# Mutations in an antibody Fv against a sigma-70 region 4 domain protein

The target was the RNA polymerase sigma factor 70 region 4 type 2 domain-containing protein from Eubacteriales Family XIII. Incertae Sedis.

Target sequence: MIEEEKYRDYKADHERRIAKAFSELSVSQRDLLKALYEDGMSKQEYADAIGVSPSAISHRLETIRKKLKKVLR

Starting Fv, each chain numbered sequentially: VH: QVQLVQSGAEVKKPGASVKVSCKASGYTPVDVAMNWMRQAPGQGLEWMGWITLFVGITTYADKFQGRVTFTLDTSISTAYMELSRLRSDDTAVYYCARPLTGSDFYFDYWGQGTLVTVSS VL: DVVMTQSPLSLPVTLGQPASISCRSSQSLVDSRGKTDLHWYLQKPGQSPQLLIYLASNRASGVPDRFSGSGSGTDFTLKISRVEAEDVGVYYCMQSDALPDTFGQGTKLEIK

Structure prediction before any mutation:
Amino acid sequence: MIEEEKYRDYKADHERRIAKAFSELSVSQRDLLKALYEDGMSKQEYADAIGVSPSAISHRLETIRKKLKKVLR
Amino acid sequence: QVQLVQSGAEVKKPGASVKVSCKASGYTPVDVAMNWMRQAPGQGLEWMGWITLFVGITTYADKFQGRVTFTLDTSISTAYMELSRLRSDDTAVYYCARPLTGSDFYFDYWGQGTLVTVSS
Amino acid sequence: DVVMTQSPLSLPVTLGQPASISCRSSQSLVDSRGKTDLHWYLQKPGQSPQLLIYLASNRASGVPDRFSGSGSGTDFTLKISRVEAEDVGVYYCMQSDALPDTFGQGTKLEIK
Repeated sequence: MIEEEKYRDYKADHERRIAKAFSELSVSQRDLLKALYEDGMSKQEYADAIGVSPSAISHRLETIRKKLKKVLR
Repeated sequence: QVQLVQSGAEVKKPGASVKVSCKASGYTPVDVAMNWMRQAPGQGLEWMGWITLFVGITTYADKFQGRVTFTLDTSISTAYMELSRLRSDDTAVYYCARPLTGSDFYFDYWGQGTLVTVSS
Repeated sequence: DVVMTQSPLSLPVTLGQPASISCRSSQSLVDSRGKTDLHWYLQKPGQSPQLLIYLASNRASGVPDRFSGSGSGTDFTLKISRVEAEDVGVYYCMQSDALPDTFGQGTKLEIK
């Protein structure tokens, strides 16, 4: 093995790339992700809290996924 | 409680492909990585790569680049590993595994394993 | 790739006696955050691997305190203070400092 392993610091790079991608989300998009993935709410619970359907939450998540995927590659 | 349940054993001929599923239940942090490992009979563990479970970003170990594909179906909380152009030395138990959080890179949760046998 | 070297590869132990397993990496496993990215797993016969020790020295949830990990840099040790019958299996160290993640060859612990 003669090549410097370019992925030695991949965890810090991964965290930096995720933070950059999240900075491009709207406040409401970040709030949705926080509710579901940090606060542990279900789609149904969050949908009820903001007065929309669970399918609307699913569509908003897909929009976020597409946006993040474009930013992250 | 997090559980990872994999699809059942497969028998394949050389040259075929196999697709192993890994269904996650319980808490799944945003963009935590599902990792794939394999273990040939009587051998040690080999890391194949990962896919992140929200965005679907993939990283493949160089050894498998071009033969393995990870995909995700978020509607059913399921990750997939597909290995193509199978040969007899791909016979192994394939595992999915993930950490507790997206900031961790050690695997708290493992699937039960899926035996893939490649023989003529 | 980071090479992980375990010794011994076979470890017969008398029930109730201590056991020690060594793992050495081909380069330092200290990452830019100051964490030591070395982890230990146990694979009991017929089972999936299970996490024992993470980040060199932290016991995973539910792991008995007779298991301990130590070391830094490139030299690491897993110790079992008193081996029990349920400790039989293959022990693997793994590094996650550099991609690809790599495992040691395994140490098979048996009761003699």

All structures and binding effects here were computed rather than measured, and may be mistaken.

## Light-chain Ser28→Trp

The light-chain Ser28→Trp variant was predicted to bind about as strongly as the starting design. Both side chains at this CDR-L1 position only grazed target Arg8, so the large ring added no real packing. The start remained the running best.

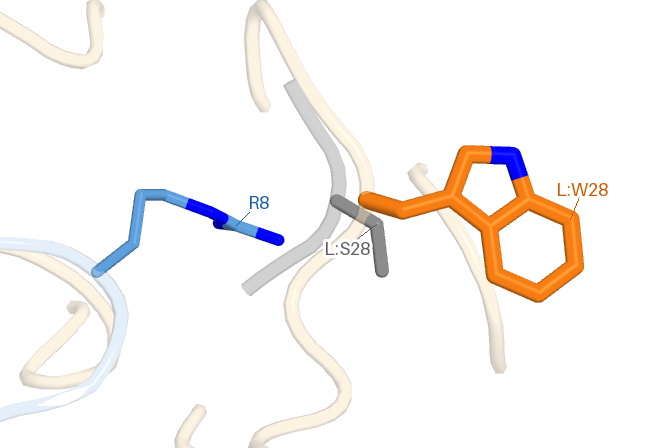
Light-chain Ser28→Trp beside target Arg8, with the old side chain gray, the new one orange and the target blue. In every panel, a dashed line is a polar contact in that particular model; some don't hold up in repeat predictions, and the text doesn't count them.

## Heavy-chain Ser103→Tyr and light-chain Ser32→Asp

Against this pair, the running best remained the better predicted binder. Heavy-chain Ser103 in CDR-H3 had brushed target Glu15, and light-chain Ser32 had brushed target Asp9 and Ala12. An aspartate near target Asp9 might be repelled, but the candidate could not be placed reliably, and neither mutation was isolated.

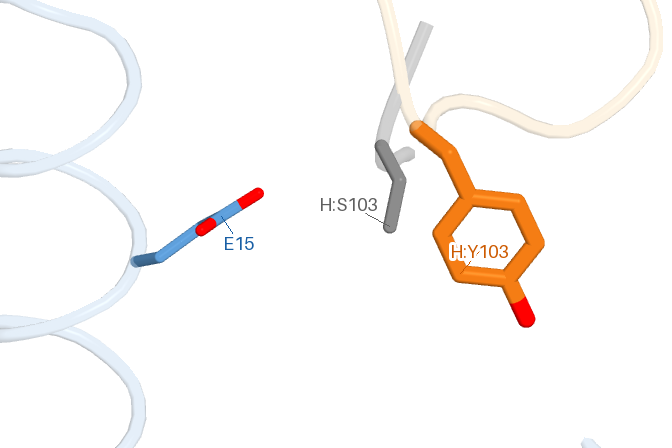
Heavy-chain Ser103→Tyr near target Glu15, overlaid on the earlier design's pose.

## Heavy-chain Phe54→Leu and light-chain Asp31→Pro

Per the model, these mutations lowered affinity. Heavy-chain Phe54 in CDR-H2 had lain against a largely hydrophobic patch of target Leu33, Tyr37, Leu61, Ile64, Arg65 and Leu68, while light-chain Asp31 had touched target Lys11. The new geometry was uncertain. Leucine may have covered the patch less fully, or proline may have distorted CDR-L1.

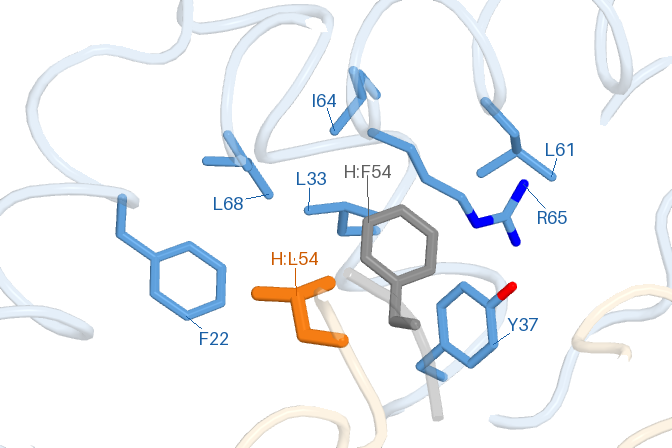
Heavy-chain Phe54→Leu among target residues including Tyr37, Ile64, Arg65 and Leu68.

## Heavy-chain Trp50→Ile

This CDR-H2 mutation underperformed the running best in the prediction. The tryptophan had made no consistent target contact and the candidate had no dependable pose, so contacts did not explain the loss.

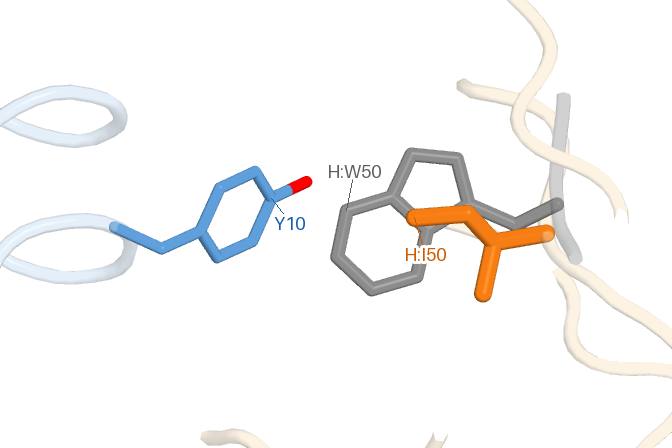
Heavy-chain Trp50→Ile with target Tyr10.

## Light-chain Arg33→Asp

What this mutation did was sharply reduce predicted binding. The CDR-L1 arginine had rested against target Lys11 and formed a salt bridge with target Glu15. No reliable structure emerged, but reversing the charge plausibly turned that bridge into a repulsion.

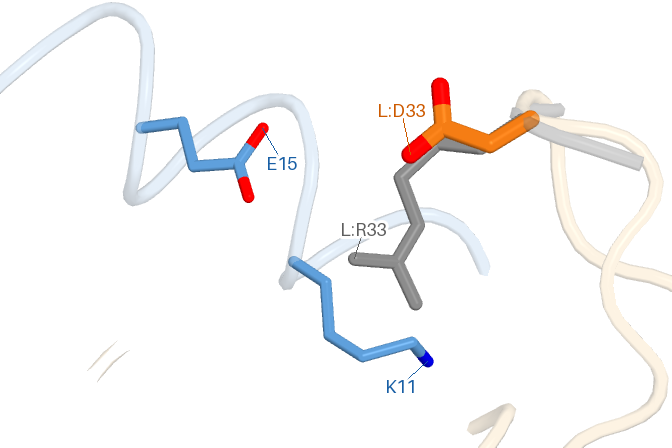
Light-chain Arg33→Asp near target Lys11 and Glu15, overlaid on the earlier design's pose.

## Heavy-chain Phe54→Lys and light-chain Ser96→Pro

The computed effect of this pair on binding was strongly negative. Heavy-chain Phe54 had covered the hydrophobic patch, and light-chain Ser96 in CDR-L3 had made backbone hydrogen bonds with target Tyr10 and Lys11. Burying a charge is costly, and proline restricts the backbone. Either could have contributed, though the new contacts were unresolved.

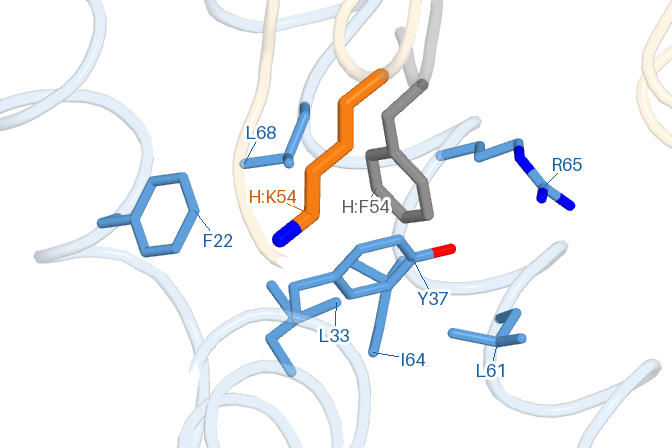
Heavy-chain Phe54→Lys near target Tyr37, Ile64, Arg65 and Leu68, overlaid on the earlier design's pose.

## Heavy-chain Gly102→Met and light-chain Asp97→Arg

This variant was predicted to bind more strongly and became the running best. Heavy-chain Gly102 in CDR-H3 had lacked a stable contact, whereas methionine made a backbone hydrogen bond with target His14. Light-chain Asp97 had formed a salt bridge with target Arg8 and a backbone hydrogen bond with target Lys11; arginine instead bonded to the backbone of target Tyr7.

Elsewhere, light-chain Ser32 gained a backbone hydrogen bond with target Asp9, while light-chain Asp31 and Leu99 lost packing against target Lys11 and Tyr7, respectively. Neither mutation could be credited alone.

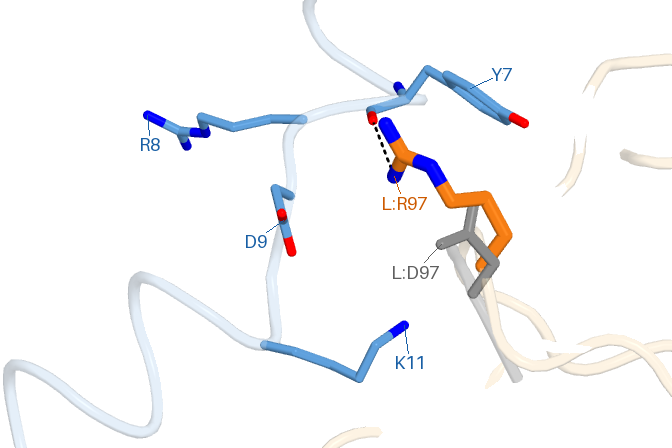
Light-chain Asp97→Arg with target Tyr7, Arg8, Asp9 and Lys11.

## Heavy-chain Val55→Tyr and light-chain Arg33→Glu

These mutations left the running best as by far the better predicted binder. Heavy-chain Val55 had nestled against target Leu68, Lys69 and Leu72, where tyrosine might be too bulky. Light-chain Arg33 had bridged to target Glu15 despite the nearby positive charge of target Lys11. The pose was uncertain, but the result echoed the earlier acidic replacement of this arginine.

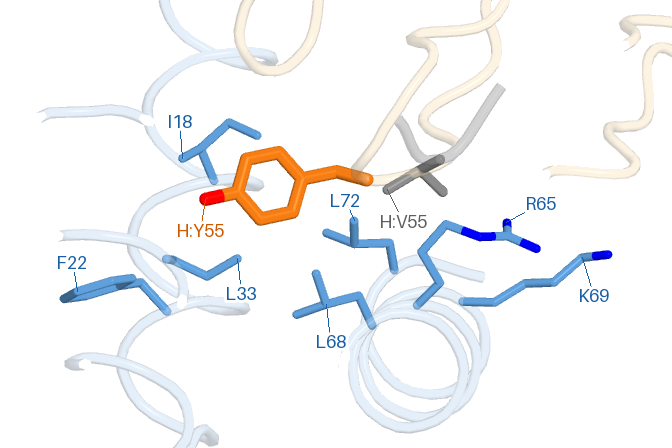
Heavy-chain Val55→Tyr among target residues including Leu68, Lys69 and Leu72.

## Light-chain Asp31→Gln and Ser32→Tyr

According to the model, this CDR-L1 pair lowered affinity. Light-chain Asp31 had only skimmed target Asp9 and Lys11, but the neighbouring serine had hydrogen-bonded with target Asp9. A bulky ring may have disrupted that bonding, although no trustworthy pose was available to show it.

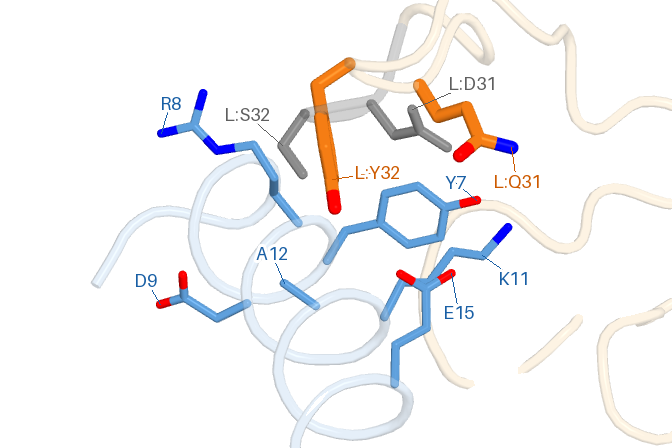
Light-chain Asp31→Gln and Ser32→Tyr near target residues including Asp9, Lys11 and Ala12.

## Heavy-chain Trp50→Ile on the updated design

This time the mutation fell far short of the running best in predicted binding. The tryptophan now lay against target Tyr10. The isoleucine variant could not be positioned with confidence, but the smaller side chain probably could not replace that aromatic contact.

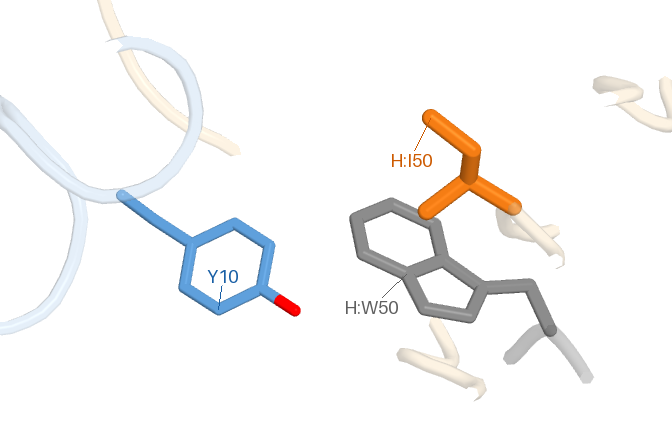
Heavy-chain Trp50→Ile beside target Tyr10.

## Heavy-chain Phe54→Tyr and Ser103→Gly

In essence, this pair greatly reduced modelled binding. Heavy-chain Phe54 had pressed against target Tyr37, Ile64, Arg65 and Leu68, while heavy-chain Ser103 scarcely reached target Glu15. With the new structure unsettled, a buried hydroxyl and a more flexible CDR-H3 were both possible causes.

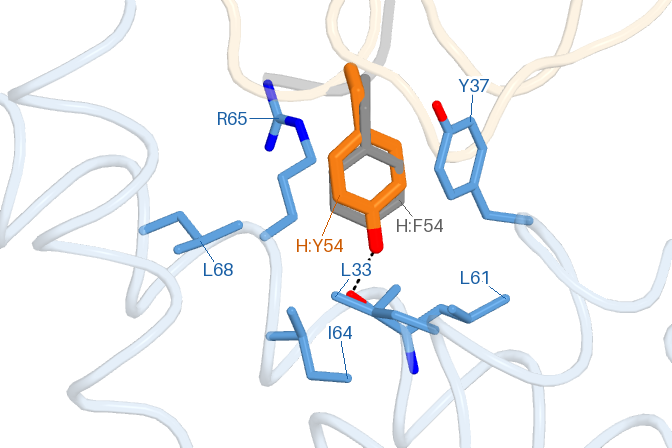
Heavy-chain Phe54→Tyr among target residues including Tyr37, Ile64, Arg65 and Leu68.

## Heavy-chain Ser103→Tyr and light-chain Asp101→Leu

The predicted effect on binding was positive, and both mutations were carried forward. Where serine had only grazed target Glu15, tyrosine packed against target Glu15 and Ile18. Light-chain position 101 stayed in marginal contact with target Tyr10, though it lost its charge.

The added packing was a plausible explanation, but the same tyrosine had appeared in an earlier losing pair. Its partner mutation or the surrounding design evidently mattered.

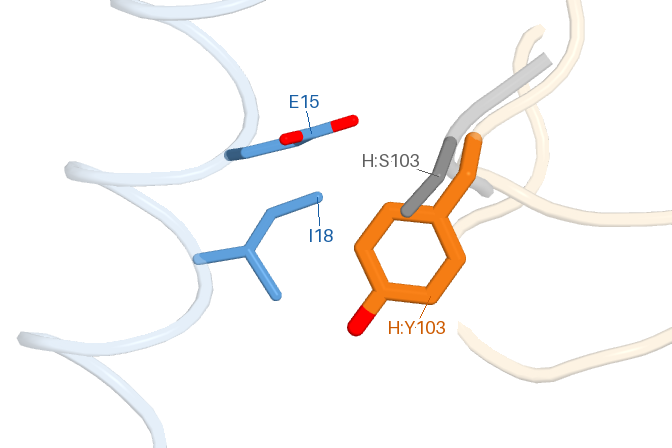
Heavy-chain Ser103→Tyr with target Glu15 and Ile18.

## Light-chain Ser96→Asp

The light-chain Ser96→Asp variant was expected to bind more strongly and became the running best. Serine had made a backbone hydrogen bond with target Tyr10. Aspartate kept it and added a backbone hydrogen bond, packing and a salt bridge with target Lys11. The gain belonged to this mutation alone and probably reflected charge pairing.

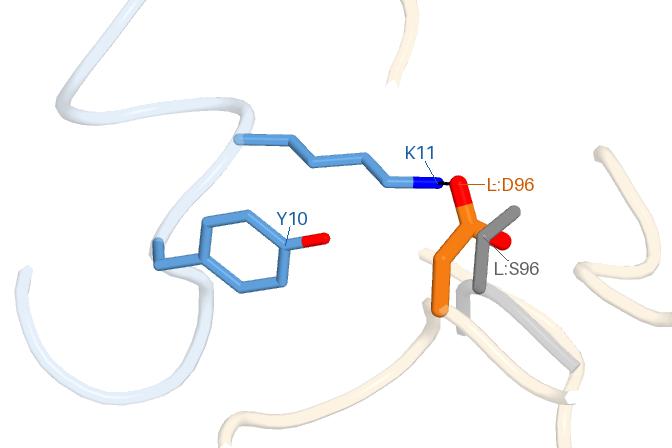
Light-chain Ser96→Asp with target Tyr10 and Lys11.

## Heavy-chain Asp31→Leu

With this mutation, the running best was outperformed in predicted binding and replaced. The CDR-H1 aspartate had hardly reached target Leu72, whereas leucine settled against target Phe22, Leu68 and Leu72. A nonpolar side chain presumably suited this greasy surface better than a carboxylate.

Heavy-chain Ile57 also gained packing against target Lys69. Heavy-chain Tyr27 exchanged a hydrogen bond to the backbone of target Tyr37 for packing against target Glu38.

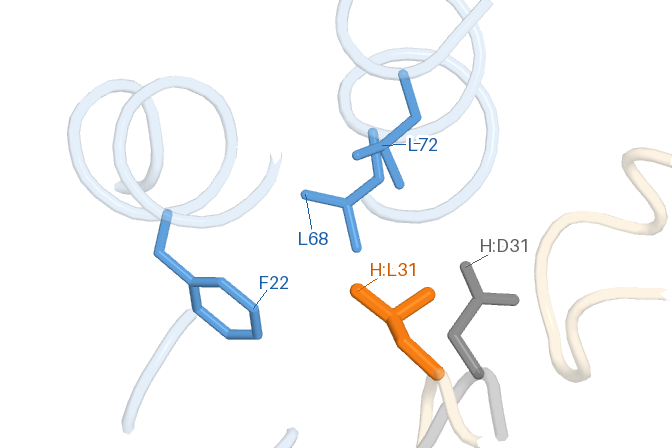
Heavy-chain Asp31→Leu with target Phe22, Leu68 and Leu72.

## Heavy-chain Val30→Leu and Met102→Gln

Per the model, this pair left affinity about unchanged, and it was not kept. Valine had contacted target Tyr37, and leucine additionally reached target Phe22 and Leu33. Glutamine preserved methionine's contacts with target His14 and Ile18 but lost target Phe22. Heavy-chain Tyr27 and Leu31 also lost packing against target Glu38 and Leu68, respectively, so gains and losses may have cancelled.

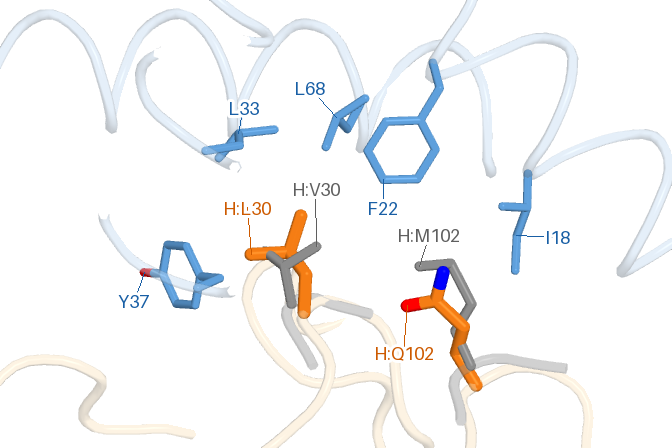
Heavy-chain Val30→Leu and Met102→Gln with target Ile18, Phe22, Leu33, Tyr37 and Leu68.

## The final design and what the target favored

The overall best was the candidate that added heavy-chain Asp31→Leu. It also carried heavy-chain Gly102→Met and Ser103→Tyr, and light-chain Ser96→Asp, Asp97→Arg and Asp101→Leu. It was predicted to bind far better than the start, with a confidently modelled interface.

Final sequence: VH: QVQLVQSGAEVKKPGASVKVSCKASGYTPVLVAMNWMRQAPGQGLEWMGWITLFVGITTYADKFQGRVTFTLDTSISTAYMELSRLRSDDTAVYYCARPLTMYDFYFDYWGQGTLVTVSS VL: DVVMTQSPLSLPVTLGQPASISCRSSQSLVDSRGKTDLHWYLQKPGQSPQLLIYLASNRASGVPDRFSGSGSGTDFTLKISRVEAEDVGVYYCMQDRALPLTFGQGTKLEIK

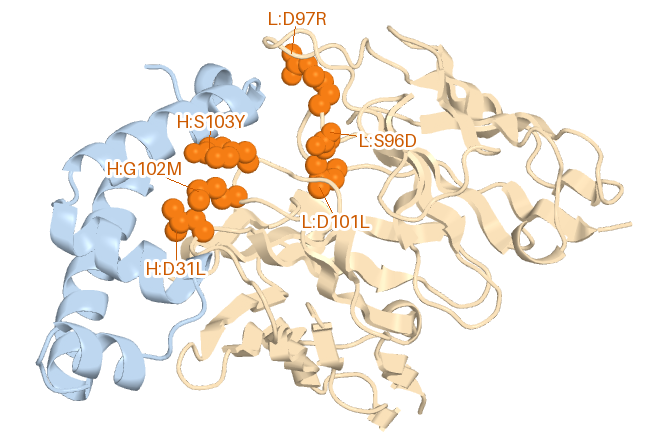
The final complex, with the target pale blue, the binder pale orange and side chains that differ from the start as orange spheres.

The predictions favored nonpolar side chains on the target's helical surface around Phe22, Tyr37, Leu68 and Leu72, supplied by heavy-chain Val30, Leu31, Phe54, Val55 and Ile57. Larger CDR-H3 residues, heavy-chain Met102 and Tyr103, reached target Ile18, while the aromatic heavy-chain Trp50 and Phe105 joined light-chain Leu99 against target Tyr10. The light chain also provided complementary charges: Asp37 and Asp96 for target Lys11, and Arg33 for target Glu15.

The predictions most clearly disfavored an acid at light-chain position 33 and isoleucine in place of heavy-chain Trp50. Every candidate that replaced heavy-chain Phe54, replaced light-chain Ser32 or put proline in a light-chain loop also fared worse, although none of those mutations was tested alone.